Side-chain edits in a minibinder against photosystem reaction center subunit H

The target is photosystem reaction center subunit H from Chengkuizengella, and the sequence used may represent one domain of the protein.

Target sequence: MHKARDIIGLPVIEIEKGEQTGSVKDFLLNNNWEIQAIILEGKRWFSSTRIVDWKNIISFGKDAVTIQNEEVIQQLDDVSNQFHPLYDGEKKILGLPILTVNGHELGMVDDVYFGGKLGRKIIGYELTDGLISDIQDGKKWMPAPIQITVGKDAIIVPVQSEQDLEDS

The binder is a 79-residue miniprotein.

Starting binder sequence: SVEDKFQFLKIVAKSPSFTDEEALDLFQDFFEDEEDVSGEMKETLMNGMDRRLAKSTAPNAEELKARAAALKKRLGLSN

Structure prediction before any mutation:
Amino acid sequence: MHKARDIIGLPVIEIEKGEQTGSVKDFLLNNNWEIQAIILEGKRWFSSTRIVDWKNIISFGKDAVTIQNEEVIQQLDDVSNQFHPLYDGEKKILGLPILTVNGHELGMVDDVYFGGKLGRKIIGYELTDGLISDIQDGKKWMPAPIQITVGKDAIIVPVQSEQDLEDS
Amino acid sequence: SVEDKFQFLKIVAKSPSFTDEEALDLFQDFFEDEEDVSGEMKETLMNGMDRRLAKSTAPNAEELKARAAALKKRLGLSN
């Protein structure tokens, strides 16, 4: 399993020639809140945003992300623009408040875990309130709930997610 | 970090958001991927998994208990 921030900035290496094609800038999440693609840091001063679809990623390694060749790199298009960046952009997940269906605020998204063998699925959310509780108790983790609603202004989770967080 | 993953997995051990098989898969991935896991971390996580599986109503609960026992043996845990 991988903490998403640990992948940000890693070199993206194509294995056919052993060459770096870019670095990981961000993730794109689909409407089922799974990782759809990585966004590459561009090396060209006016190039369009480049992505690698999840199916074309060989591995998230400790020191690099590997892909087969540079031909799997695509440009971001209108269909991909409907997806949600994790860290940067108007529709980003980072900093969204998480509320239970009862209106209880659990915190804000600070990071995510995605599964190794579970593949592209987000398995947990790191939460922050940006306050004294983070200093005293550290950041809290919420397991990814089966039912989640991601809106423009908030993420809505079942009441069970509050209990999971309190038990941490 | 290894510590962050450890804290998250302690929650996974108790969470109904995962199937028993999914929880065990996540534990196995952690031990395979991380080299600097202390004996205390191994023991804490596997005791939590044992408690989870003891309450399991999954159809494959006995298979999952056997997988957990094998994992404990690979980790050098003996009970």

The target site comprises a strand surface bearing Y113, I123, G124, W141 and P143, an adjoining loop containing K117 and L118, and both ends of the chain. The starting binder covers it with helix 1, helix 2 and the loop between them. All structures here are computed, as is every gain, loss or preservation of binding; nothing is measured. Each step edits the baseline, the best design so far, and is compared with it.

Step 1. D4Q and K14F alter binder helix 1, where D4 forms a salt bridge with target K3 and K14 grazes target D167. The variant underperforms in silico and is dropped. Its placement on the target is uncertain, so new contacts cannot be assigned. Glutamine cannot preserve the salt bridge, and phenylalanine puts a nonpolar ring near an acidic tail; either could be responsible.

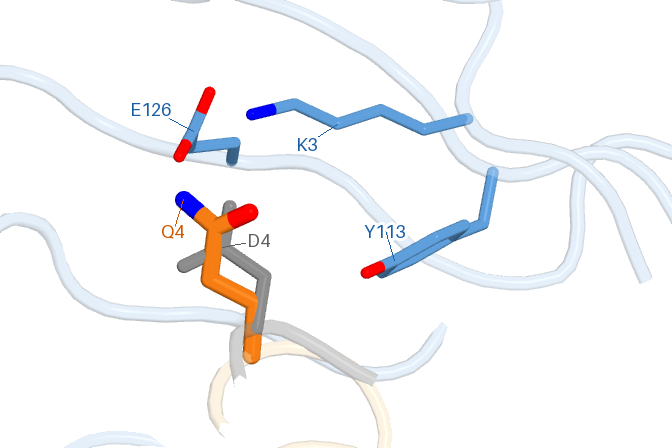
D4Q near target K3, Y113 and E126, with the old side chain in gray, the new one in orange and target residues in blue. These views use one predicted model apiece and draw its polar contacts as dashes; only those that persist from model to model count as bonds in the text.

Step 2. F8T is combined with S17V. Binder F8, in helix 1, lies against target M1, Y113, I123, G124 and W141, while loop residue S17 only brushes target P143 to I146 and D164. Predicted affinity falls, and no reliable binding mode emerges. Threonine is probably too small and polar for this hydrophobic surface, although the loss of the serine hydroxyl may also matter.

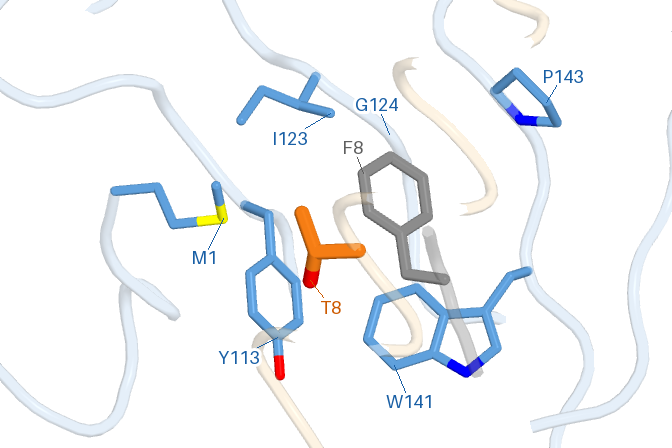
F8T beside target M1, Y113, I123, G124, W141 and P143.

Step 3. E22L replaces a glutamate in binder helix 2 that pairs with target K121. The edit is expected to hurt and is not kept. The model cannot place the variant with confidence, but a plausible cost is that leucine offers the lysine neither a charge nor a hydrogen-bond acceptor.

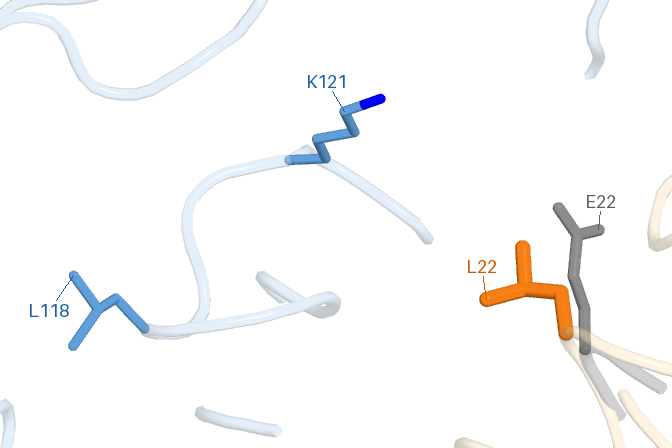
E22L near target L118 and K121.

Step 4. D29F changes a helix 2 aspartate that rests against target K117. The calculation disfavors it, and the geometry of the complex is unresolved. A rigid nonpolar ring may suit this lysine-bearing loop less well than a small acidic group does.

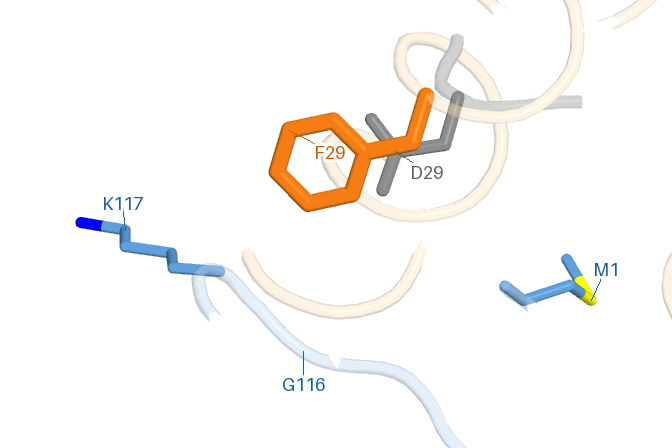
D29F near target M1, G116 and K117.

Step 5. S15Y enlarges a residue in the binder's connecting loop that contacts target P143. The variant is expected to be a weaker binder and has no dependable pose. Tyrosine can stack on proline, but there may be too little room where the loop approaches the target.

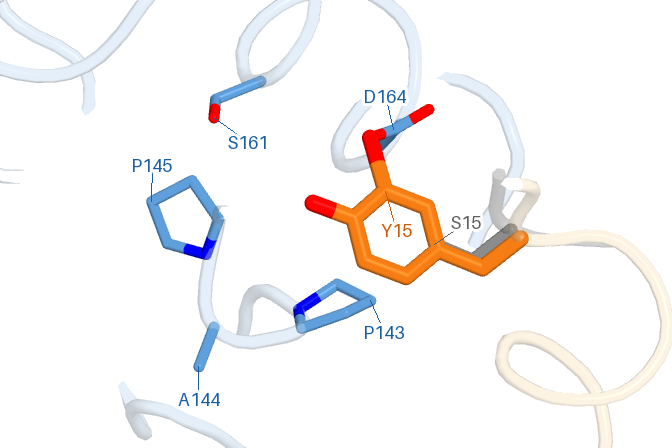
S15Y beside target P143, A144, P145 and D164.

Step 6. L26K acts on helix 2, where the binder's leucine sits against target L118 and I123. Predicted affinity falls sharply. Although the new contacts are uncertain, the likely explanation is that a charged amine must give up water to lie between aliphatic side chains that cannot compensate it.

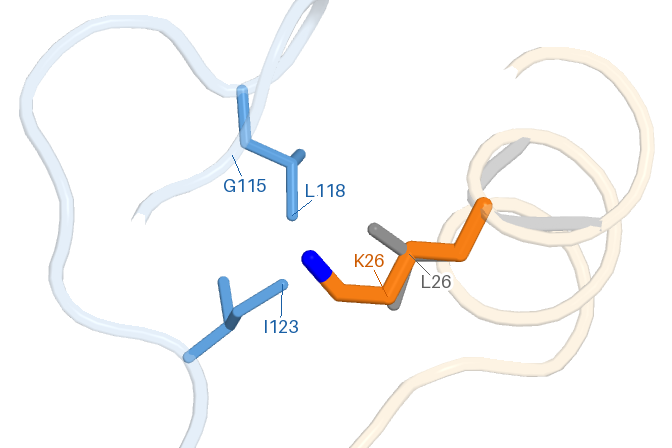
L26K, with the variant overlaid on the earlier design's pose, near target G115, L118 and I123.

Step 7. I11N replaces a helix 1 isoleucine that touches target W141, P143 and S168. The variant underperforms in silico, without a well-defined pose. Asparagine still takes up space but presents an amide to largely nonpolar rings, which may leave its hydrogen-bonding groups unsatisfied.

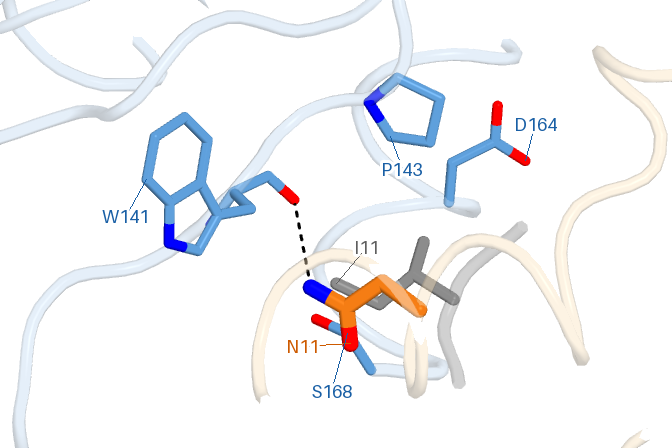
I11N near target W141, P143, D164 and S168.

Step 8. D29W returns to the binder aspartate beside target K117. This edit is strongly disfavored by the calculation, and no trustworthy contacts can be read. Together with D29F, it suggests that aromatic bulk fits poorly against this loop, the larger ring more so.

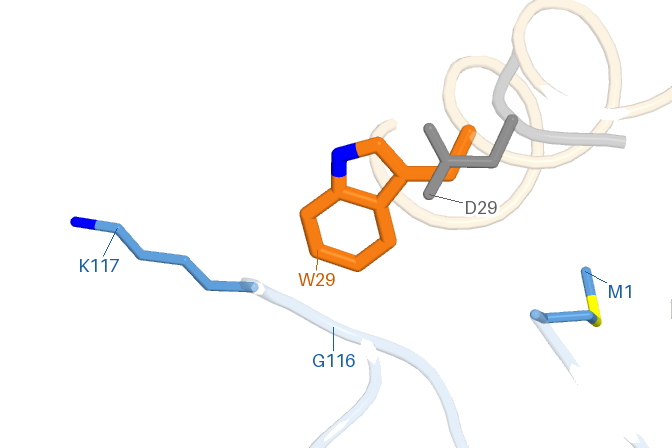
D29W near target M1, G116 and K117.

Step 9. E22S shortens the binder side chain that forms the salt bridge with target K121. A weaker binder is expected, and its position is again uncertain. Since both a small polar residue and leucine fare poorly here, the position may need a polar group with sufficient reach.

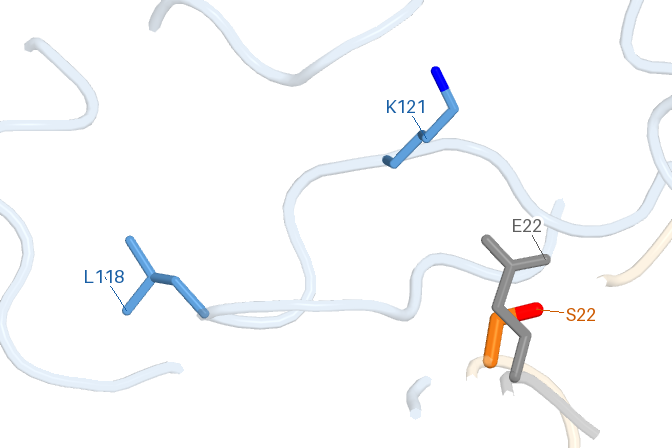
E22S near target L118 and K121.

Step 10. K5M and D29Y are made together. Binder K5, in helix 1, hydrogen-bonds to the backbone of target M1 and lies along M1 and Y113; binder D29 adjoins target K117. Predicted affinity drops, so the starting design remains the baseline. The pose is unreliable and the effects cannot be separated, but methionine lacks the amine that lysine uses for hydrogen bonding, and tyrosine is another aromatic at position 29.

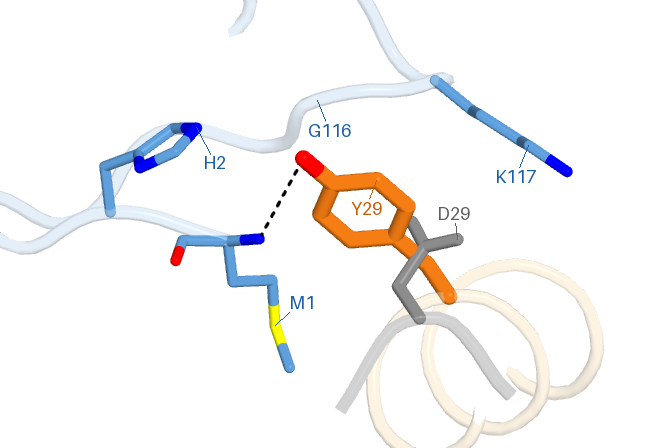
D29Y near target M1, H2, G116 and K117.

Step 11. Q7H changes a helix 1 glutamine that has no persistent contact with the target. The variant outperforms the baseline by a wide margin in silico and replaces it. H7 settles against target W141 and S168, and its flat ring probably suits the tryptophan better than a flexible amide does. Elsewhere, binder D4 gains a salt bridge with target K139, binder K10 gains one with target E166, and binder I11 shifts from target S168 to E166. Binder K5 loses contact with target Y113, and binder P16 with target Q160. The benefit may therefore include a reseating of helix 1.

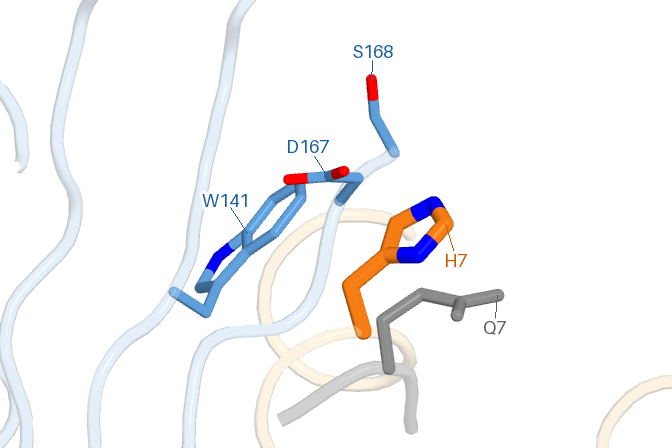
Q7H beside target W141, D167 and S168.

Step 12. D4E lengthens the binder's aspartate by one methylene. In the baseline, D4 bridges target K3 and K139 and makes a backbone hydrogen bond with target W141, despite lying near the like-charged target E126. Predicted affinity falls steeply, and D4 stays. Glutamate keeps only the K3 bridge and comes close to another acid, target D6, while the bridge from binder K10 to target E166 also disappears. Charge alone is evidently insufficient: the shorter side chain seems to place the carboxylate where both lysines can reach it.

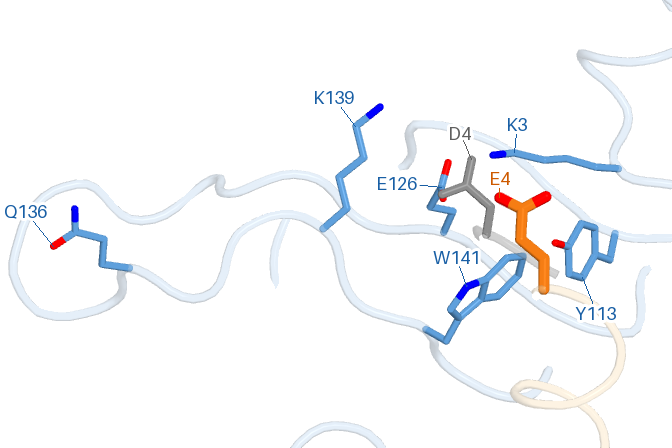
D4E among target K3, Y113, E126, K139 and W141.

Step 13. K10R exchanges the helix 1 lysine that lies against target E166 and pairs with its charge. The calculation finds little difference, and the baseline retains lysine. Arginine makes the same contact and salt bridge, suggesting that either long, basic side chain serves.

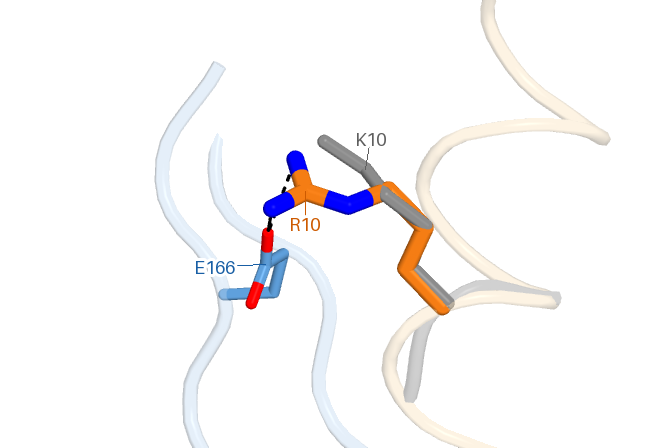
K10R beside target E166.

Step 14. F8L is paired with E22Q. Binder F8 still covers target M1, Y113, I123, G124 and W141, whereas binder E22 now leans on target L118 with no bridge to K121. Predicted affinity is essentially unchanged, and neither edit is adopted. L8 keeps all of those contacts except I123, and Q22 stays on L118. Binder I11 gains target M142, and binder S17 hydrogen-bonds to the backbone of target A144; binder K14 loses a bridge to target E166, and binder F18 leaves target P143. Unless opposing effects cancel, position 8 needs no ring, and position 22 needs no charge in this baseline.

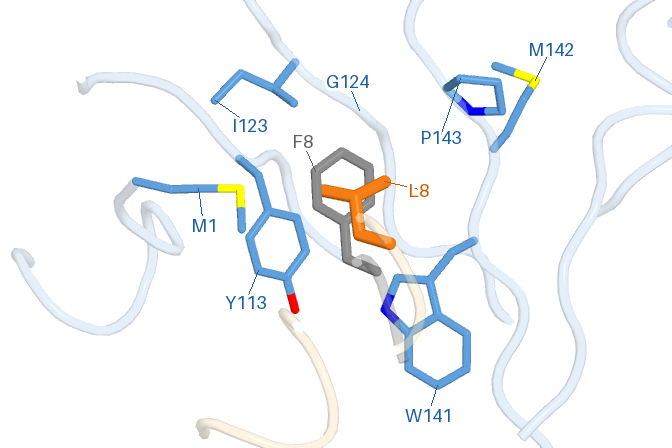
F8L beside target M1, Y113, I123, G124 and W141.

Step 15. E35P alters a binder loop residue that makes only marginal contact with target K62. The variant performs on a par with the baseline in silico and is set aside. Proline has no lasting target contact, and the only gain is closer contact between binder D4 and target K3. The position probably lies too far out to matter much.

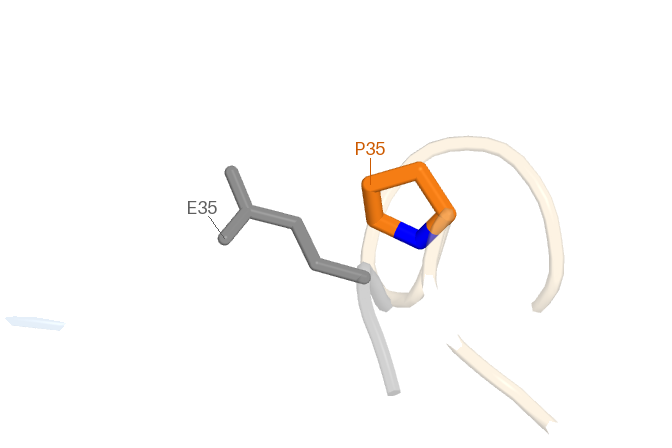
E35P, with the old binder overlaid on the new pose and no target residue close enough to be drawn.

Step 16. L9Y and P16N change a helix 1 leucine touching target M1 and a loop proline without a stable target partner. The pair is expected to hurt and is discarded. Y9 still touches M1, N16 finds no partner, and binder I11 adds target M142, so the contacts do not explain the result. Greater loop flexibility or a poorer fit for tyrosine is possible.

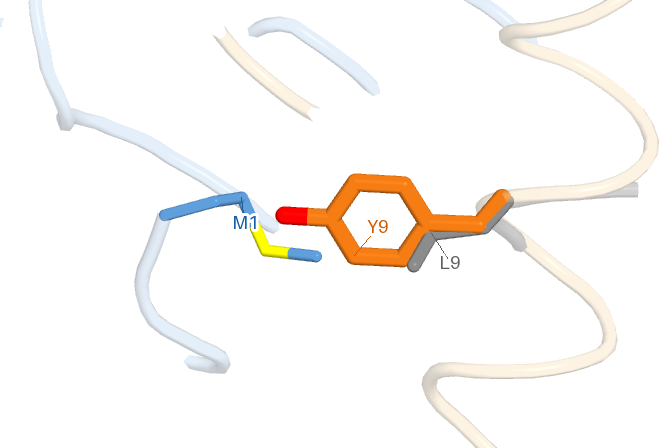
L9Y beside target M1.

Step 17. S1D accompanies D29M. Binder S1, at the N-terminus, hydrogen-bonds to target D6, and binder D29 in this baseline only skims target M1 and G116. The calculation favors neither design, so the baseline stands. D1 loses the hydrogen bond, while M29 and binder D25 both come to rest on target L118. A flexible nonpolar chain may fit where the rings did not, though the second edit and the different baseline limit that comparison.

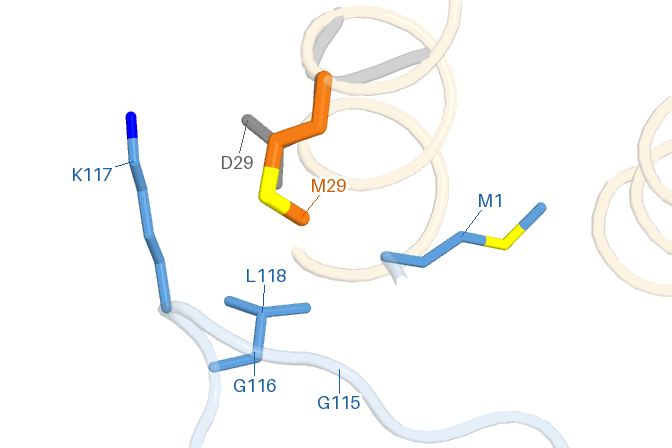
D29M near target M1, G116, K117 and L118.

Step 18. F8L and I11G reduce two side chains in helix 1. Binder F8 spans target M1, Y113, I123, G124 and W141, and binder I11 contacts target W141, P143 and E166. The variant is expected to be a much stronger binder and becomes the baseline. L8 retains Y113, G124 and W141, while G11 only grazes P143, D164 and E166. Binder K5 regains target Y113, and binder K14 now meets target D164 and hydrogen-bonds to the backbone of target Q163. Reduced bulk may let helix 1 sit closer, without the amide that I11N introduced. F8L made little difference alongside E22Q, which hints at a role for glycine, but neither edit is tested alone.

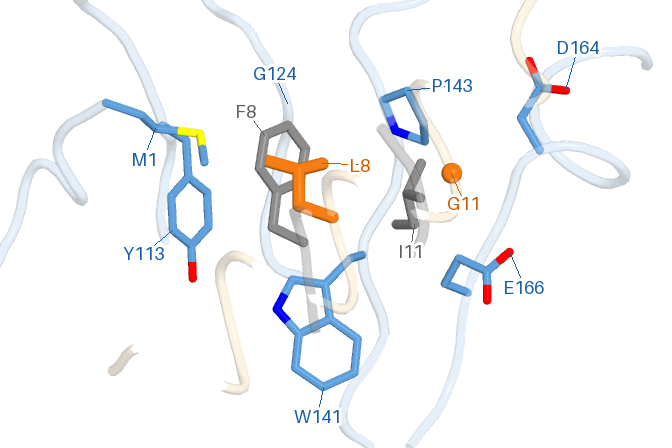
F8L and I11G near target Y113, G124, W141, P143, D164 and E166.

The best design overall comes from step 18. It carries Q7H, F8L and I11G, far outperforms the starting binder in silico, and has a confidently modelled interface.

Final binder sequence: SVEDKFHLLKGVAKSPSFTDEEALDLFQDFFEDEEDVSGEMKETLMNGMDRRLAKSTAPNAEELKARAAALKKRLGLSN

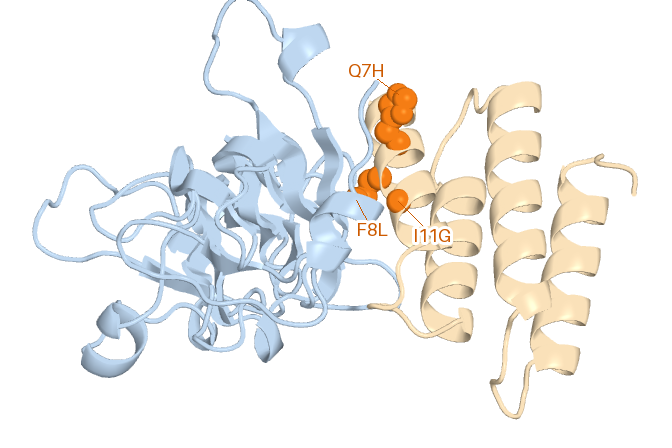
The final complex, with the target in pale blue, the binder in pale orange and side chains that differ from the start as orange spheres.

For this target, the predictions favor a compact nonpolar center bordered by precisely placed polar groups. On binder helix 1, they favor histidine at position 7 against target W141, leucine at 8 over target Y113, G124 and W141, and, in combination with that leucine, glycine at 11. Binder F18 and L26 cover target L118 and I123, and position 26 should stay hydrophobic.

Around this center, the predictions favor aspartate at binder position 4 for target K3 and K139, and lysine or arginine at 10 for target E166. In the final model, binder K5 bonds to the backbone of target M1, and binder K14 engages target Q163, D164 and E166. Binder S15 hydrogen-bonds to target D164, binder S17 to the backbone of target A144 and I146, and binder D29 pairs with target K117. Position 22 appears to suit a long polar side chain. The calculations argue most strongly against glutamate at 4, lysine at 26 and tryptophan at 29. They also disfavor other aromatics at 29, tyrosine at 15, asparagine at 11, and leucine or serine at 22.